The starting design is a nanobody against an RNA recognition motif (RRM) domain-containing protein from the fungal group Agaricomycotina. Residues are numbered sequentially along each chain, not by an antibody scheme.

Target: MSFTQPNATLYVHNLNDKVKKEELRTQLYALFTTYGRVVDIVAMKGPRMRGQAFLVFADLAGATAALRACEGIVFYDKPMVRRRLMEFR

Starting nanobody: QVQLQESGGGLVQAGGSLRLSCAASGNTSSIYAMGWYRQAPGKEREFVAGILFKYTSYADSVKGRFTISRDNAKNTVYLQMNSLKPEDTAVYYCAAADVPRGLNYWGQGTQVTVSS

Co-folded model of the target and the binder:
Amino acid sequence: MSFTQPNATLYVHNLNDKVKKEELRTQLYALFTTYGRVVDIVAMKGPRMRGQAFLVFADLAGATAALRACEGIVFYDKPMVRRRLMEFR
Amino acid sequence: QVQLQESGGGLVQAGGSLRLSCAASGNTSSIYAMGWYRQAPGKEREFVAGILFKYTSYADSVKGRFTISRDNAKNTVYLQMNSLKPEDTAVYYCAAADVPRGLNYWGQGTQVTVSS
Repeated sequence: MSFTQPNATLYVHNLNDKVKKEELRTQLYALFTTYGRVVDIVAMKGPRMRGQAFLVFADLAGATAALRACEGIVFYDKPMVRRRLMEFR
Repeated sequence: QVQLQESGGGLVQAGGSLRLSCAASGNTSSIYAMGWYRQAPGKEREFVAGILFKYTSYADSVKGRFTISRDNAKNTVYLQMNSLKPEDTAVYYCAAADVPRGLNYWGQGTQVTVSS
């Protein structure tokens, strides 16, 4: 079971945490906007949230396309790991 | 370990209003989304409203009548329900999602009954 609107959001991790957050956001936007309209990129604060980001798409189709196309892409010398649409059970 | 506690349910006449609250406690630092579902007797649980960061979403049946909001300082989510209809009668459940596992948490539910 998933939120109707929030499940257009991808969770990505294993990002290079030596890259400044603003540069990371810019380059993540450039990469993922080819699959659909990206409305926001959010990095949560805290030590457990380093190397992680949420990619908020305008619709599910863009998020799904990005999920299928971007599995394991190398980004700043690190492969992106674990992408999923958010869901509730 | 996240615990969700709903409150604010009750009996109200059609056209009335109620405000539900859901307080999250425990290890809440990784919660990225919270929301409300409802289940009427004999029906499947259905999405009502959700909030992810600053973005909100609503089921078509409640748009314009219900408003979800969040107080991040209190880890509490609210559902303002206006212009209530008998069809809104259900148990309302709070739900939350966290990282890295994307685990879902559910409250025990609060009954909302809208009489005609």

All three binder loops meet the target. In CDR1, Tyr32 rests on target Phe54 and Ala33 on target Phe3, which framework Phe47 also reaches. In CDR2, Leu52 lies against target Pro6 and Thr9, Phe53 covers target Val42, Met44 and Phe54, and Tyr55 hydrogen-bonds to target Asp40. In CDR3, Val99 sits on target Tyr11 and Phe54, while Ala95 and Ala97 join framework Trp106 around target Phe88.

Every structure here is predicted, and every binding outcome is computed from those structures, not measured. Each mutant is built on and compared with the incumbent, the best design so far.

## Mutant 1

In this binder, G35D/S57I sharply reduces predicted binding. Gly35 has no steady contact, and Ser57 only grazes target Gln5 and Pro6. The mutant cannot be placed reliably, so the contacts leave the loss unexplained.

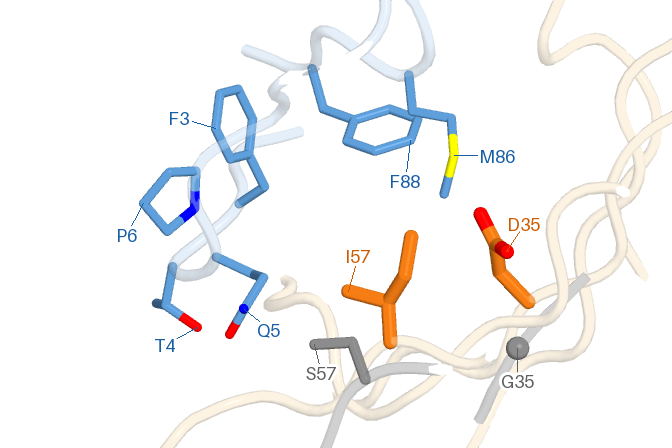
G35D/S57I near target Phe3, Gln5, Pro6 and Phe88, with old side chains gray, new ones orange and target residues blue. Each close-up shows one of several predicted models, with close polar atoms joined by dashes; the text follows the consensus of the predictions, so the two can differ.

## Mutant 2

For Y32L/M34L, the model expects binding to fall steeply. Leucine removes the aromatic ring that meets target Phe54, whereas Met34 only brushes target Phe3. The ring is the likelier loss, but no dependable pose emerges to check this.

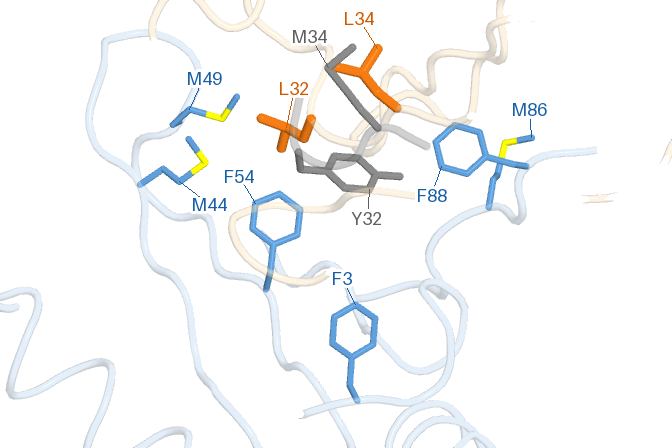
Y32L/M34L with target Phe3, Met44 and Phe54.

## Mutant 3

A33F/F53R gives a looser predicted binder than the incumbent, with an uncertain placement. A bulky ring replaces the methyl against target Phe3, and a charge replaces the ring on target Val42, Met44 and Phe54. Either crowding or burying that charge could be costly.

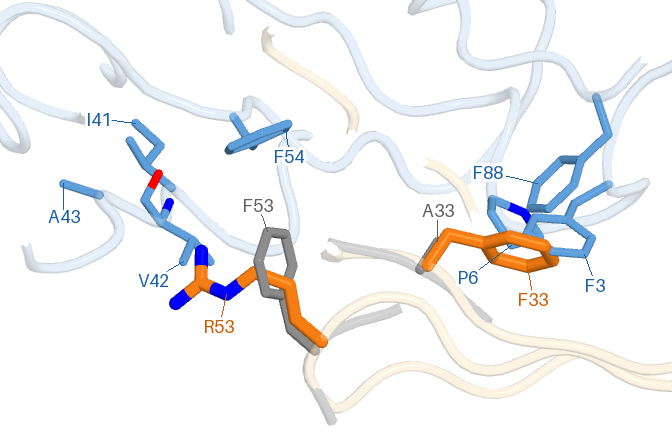
A33F/F53R laid onto the earlier design's pose, with target Phe3, Val42 and Phe54.

## Mutant 4

If F53W/V99Y is tested, it should come out far behind the incumbent. Both original residues lie against target Phe54, and both replacements are larger. With no settled pose, overfilling this shared surface is only a guess.

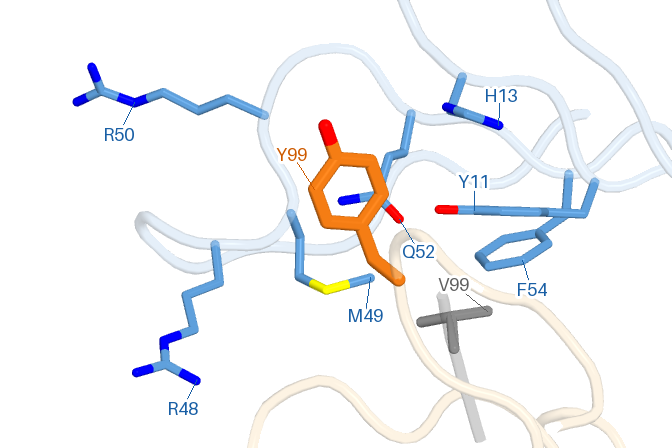
V99Y with target Tyr11, Met49 and Phe54.

## Mutant 5

Y32L/V99L is likely, relative to the incumbent, very detrimental to binding. Again two partners of target Phe54 change, and the model finds no convincing arrangement. Both leucines are hydrophobic, which suggests that shape matters as well.

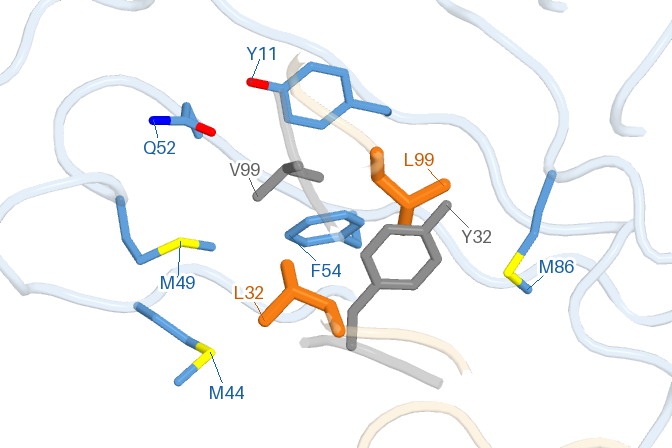
Y32L/V99L with target Tyr11, Met44 and Phe54.

## Mutant 6

I31T/V99A reduces predicted binding and leaves the pose unresolved. Ile31 only skims target Met44, while alanine at 99 offers less surface to target Tyr11 and Phe54. Larger and smaller replacements for Val99 have now fared poorly, perhaps reflecting a close fit, though each has a companion substitution.

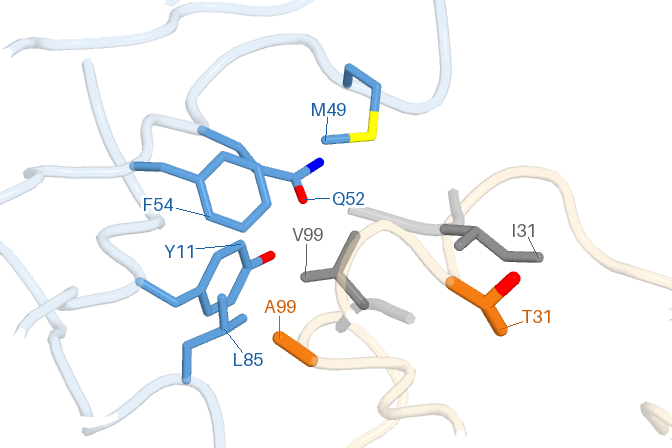
I31T/V99A with target Tyr11, Met49 and Phe54.

## Mutant 7

For S30T/N104D, the model expects binding to fall. Both positions are peripheral, Ser30 near target Met44 and Met49, and Asn104 near target Phe88. The mutant has no trustworthy pose, but its new carboxylate might be repelled by target Glu87.

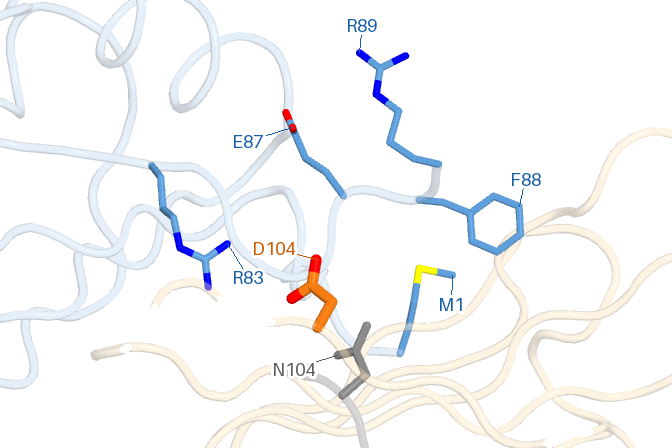
N104D with target Arg83, Glu87 and Phe88.

## Mutant 8

With Y32H/N104D, the binder is predicted to be looser than the incumbent. Histidine offers target Phe54 a smaller, more polar ring. The placement is doubtful, and Asp104 could account for the drop by itself.

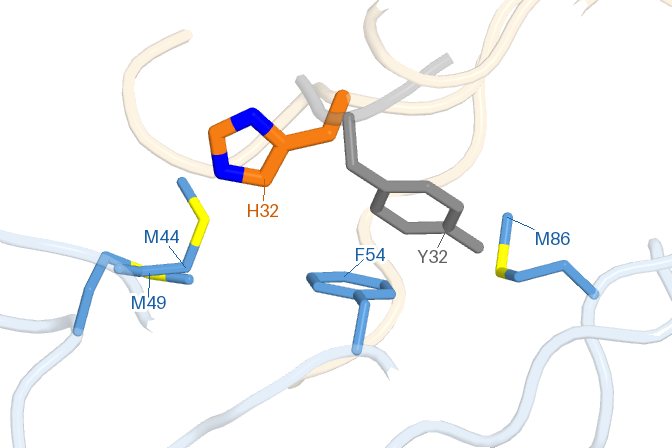
Y32H with target Met44, Met49 and Phe54.

## Mutant 9

If tested, Y32D/N104D should come out behind the incumbent. Aspartate cannot reproduce Tyr32's ring contact with target Phe54. The model again settles on no pose, and the two acids cannot be judged separately.

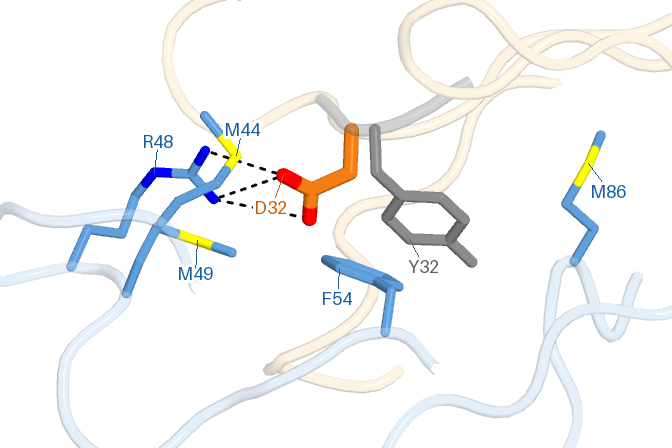
Y32D with target Met44, Arg48 and Phe54.

## Mutant 10

K54N/N104D is likely detrimental to binding. Binder Lys54 makes only glancing contact with target Asp40, but losing it removes a complementary charge. No reliable pose results. Every mutant carrying Asp104 has fallen behind, which makes it a suspect, although it never appears alone.

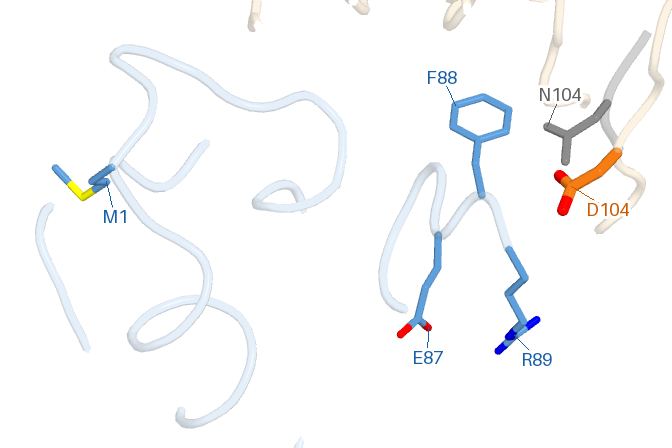
N104D with target Glu87, Phe88 and Arg89.

## Mutant 11

In this binder, G35R/G102L leaves predicted binding about unchanged. Arg35 reaches target Phe88, where glycine had no steady contact. Leu102 lies against target Arg83, whereas Gly102 grazed target Glu87. The pose shifts and binder Phe53 picks up target Val56, yet these additions bring no clear advantage. The starting design remains the incumbent.

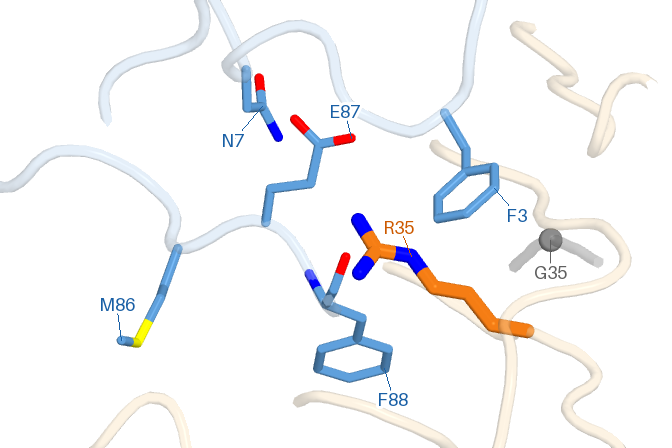
G35R with target Phe3, Glu87 and Phe88.

## Mutant 12

For S29E/G35A, the model expects binding to rise. Ser29 hardly reaches target Met44. In a shifted pose, Glu29 lies along the target's Gly46, Pro47 and Arg48 loop, forming a salt bridge with Arg48 and a hydrogen bond to its backbone. Ala35 adds a methyl against target Phe88.

An acid suits this basic loop, and a methyl suits the ring, so either may contribute. Both substitutions are carried forward.

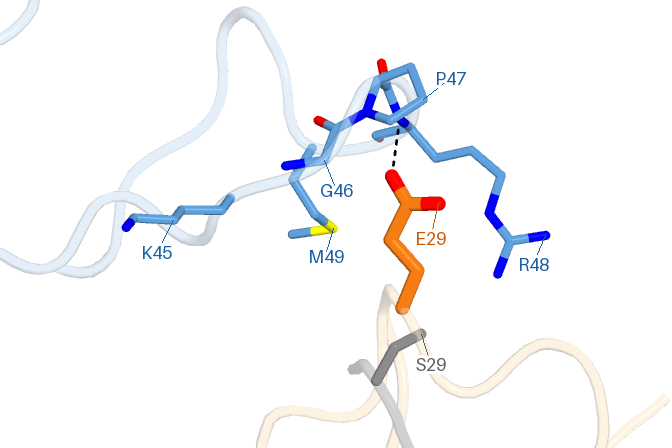
S29E with target Gly46, Pro47 and Arg48.

## Mutant 13

S30K/Y32I yields a looser predicted binder than the new incumbent. Lys30 brushes the like-charged target Arg48. Ile32 keeps tyrosine's contacts with target Phe54 and Leu85 and adds Met44, but the pose moves. Binder Tyr37 gains target Phe88 while Ala33 loses it, and binder Phe47 trades target Arg89 for Pro6. Charge repulsion or poorer seating may explain the loss.

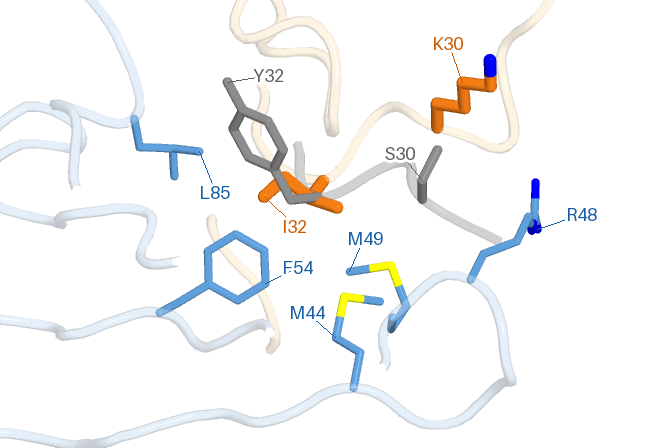
S30K/Y32I with target Met44, Arg48, Phe54 and Leu85.

## Mutant 14

If L52F/P100L is tested, it should come out ahead of the incumbent. By now Leu52 only grazes target Thr9, whereas Phe52 nestles among target Phe3, Gln5, Pro6, Thr9, Val56 and Leu85. The larger ring appears to fill a mostly nonpolar hollow. Pro100 skims target Arg83, while Leu100 rests on target Arg48 and Met49.

As the pose adjusts, binder Tyr32 gains target Met44 and a hydrogen bond to the Met86 backbone, and binder Phe47 releases target Phe88 and Arg89. The pair is kept and shares the credit.

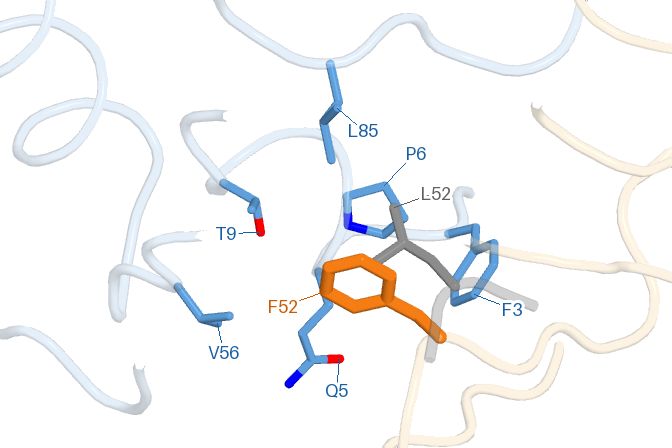
L52F with target Phe3, Gln5, Pro6, Thr9, Val56 and Leu85.

## Mutant 15

G102K/N104M is likely, relative to the incumbent, beneficial for binding. Met104 gives up asparagine's hydrogen bond to the backbone of target Glu87 but stays on target Phe88, a good partner for its nonpolar chain. Gly102 only brushes target Met86, whereas Lys102 lies against target Arg83 despite their like charges.

Elsewhere, binder Tyr37 gains a hydrogen bond to the backbone of target Arg89, and Val99 reaches target Met49, though Tyr37 and Ala95 leave target Phe88. These trades do not clearly explain the gain. Both substitutions join the incumbent.

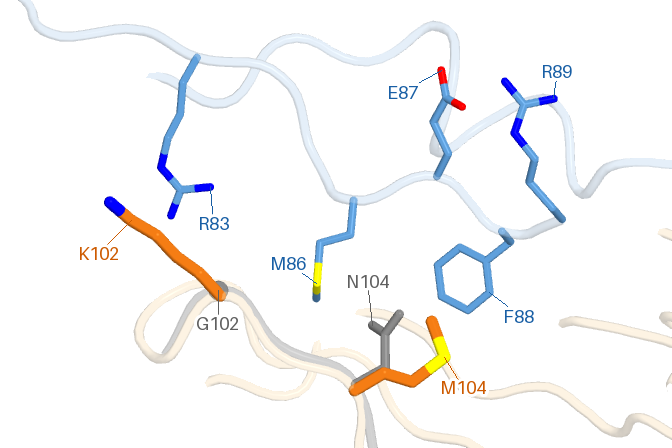
G102K/N104M with target Arg83, Glu87 and Phe88.

## Mutant 16

In this binder, Y32R/I51V greatly reduces predicted binding. Tyr32 touches target Met44, Phe54, Leu85 and Phe88 and hydrogen-bonds to the Met86 backbone. Arg32 keeps only Met44. Val51 loses isoleucine's faint contact with target Phe3. The pose shifts, and binder Glu29 loses its hydrogen bond to the backbone of target Arg48. Tyrosine's combination of ring and hydroxyl seems hard to replace.

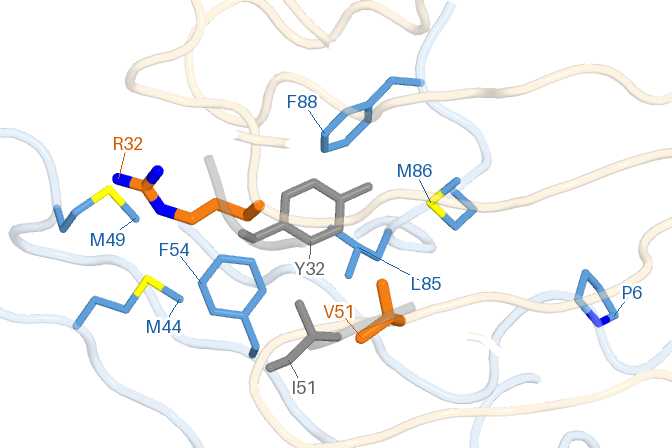
Y32R/I51V with target Met44, Phe54, Leu85, Met86 and Phe88.

## Mutant 17

For I31K/I51L, the model expects binding to fall. Lys31 loses isoleucine's light touch on target Met44, while Leu51 still just reaches target Phe3. Binder Ala33 and Ala35 gain contact with Phe3, but Glu29 lets go of target Gly46 and Arg48. The cost may therefore be indirect, through a loosened CDR1.

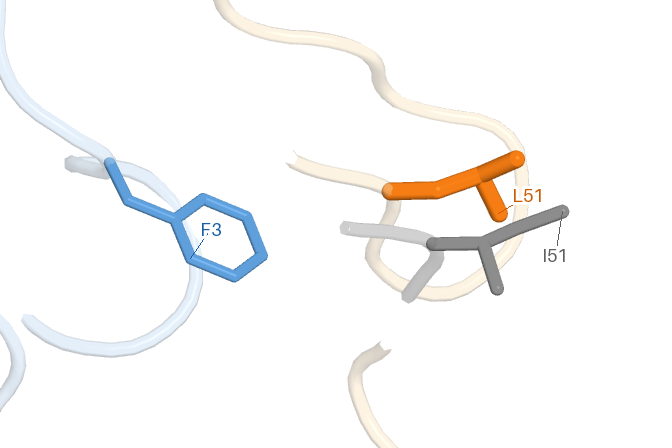
I51L with target Phe3.

## Mutant 18

N27W/G50Y gives a looser predicted binder than the incumbent. Trp27 sacrifices asparagine's hydrogen bond to target Arg48 and scarcely contacts it. Where Gly50 grazes target Phe3, Tyr50 lies on target Gln5 and Pro6, and binder Phe52 loses Phe3 and Gln5 while gaining target Phe54. The two binder rings may be competing for space.

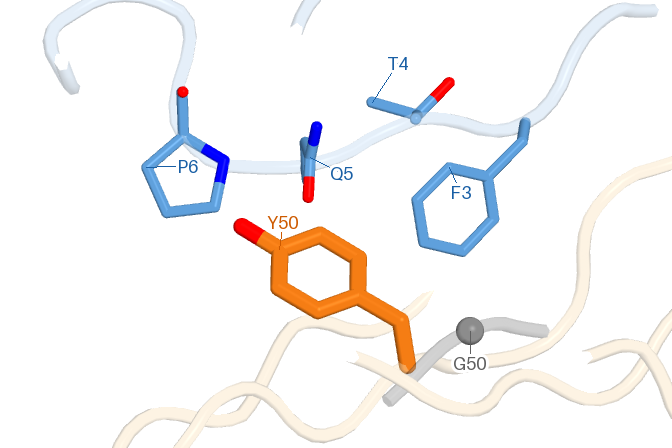
G50Y with target Phe3, Gln5 and Pro6.

## The best design

The best design is mutant 15, carrying S29E/G35A/L52F/P100L/G102K/N104M. Its modelled interface is confident, and it is predicted to bind far better than the start.

Final nanobody: QVQLQESGGGLVQAGGSLRLSCAASGNTESIYAMAWYRQAPGKEREFVAGIFFKYTSYADSVKGRFTISRDNAKNTVYLQMNSLKPEDTAVYYCAAADVLRKLMYWGQGTQVTVSS

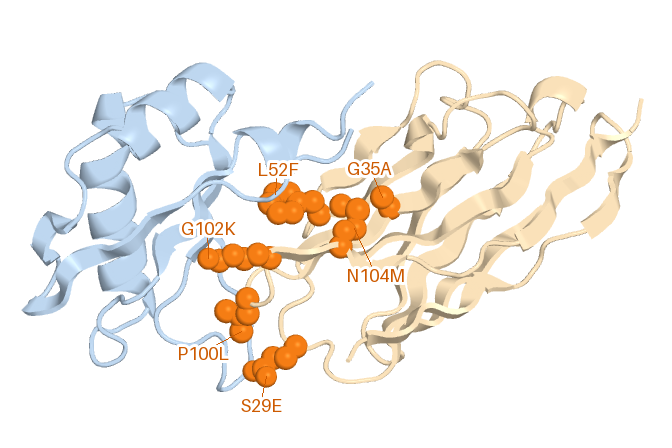
The final complex, with the target pale blue, the binder pale orange and side chains that differ from the start as orange spheres.

## What this target wants

The predictions favor a hydrophobic core with polar anchors at its edges, although paired substitutions leave individual credit uncertain. Binder Tyr32, Phe53 and Val99 surround target Phe54, and every mutant replacing one of them falls behind. Position 52 suits phenylalanine in the hollow by target Phe3, Pro6 and Val56. Target Phe88 takes small alanines at 33, 35 and 97 and a flexible methionine at 104, while target Met49 takes leucine at 100.

At the rim, the predictions favor Asn27 and Glu29 against target Arg48, Lys54 and Tyr55 against target Asp40, and Tyr37 against the backbone of target Arg89. They accommodate Lys102 beside target Arg83. They argue against charges at 32 or 53, aspartate at 35 or 104, lysine at 30 or 31, and extra bulk that crowds Phe52 or costs a hydrogen bond to the target's Arg48 loop.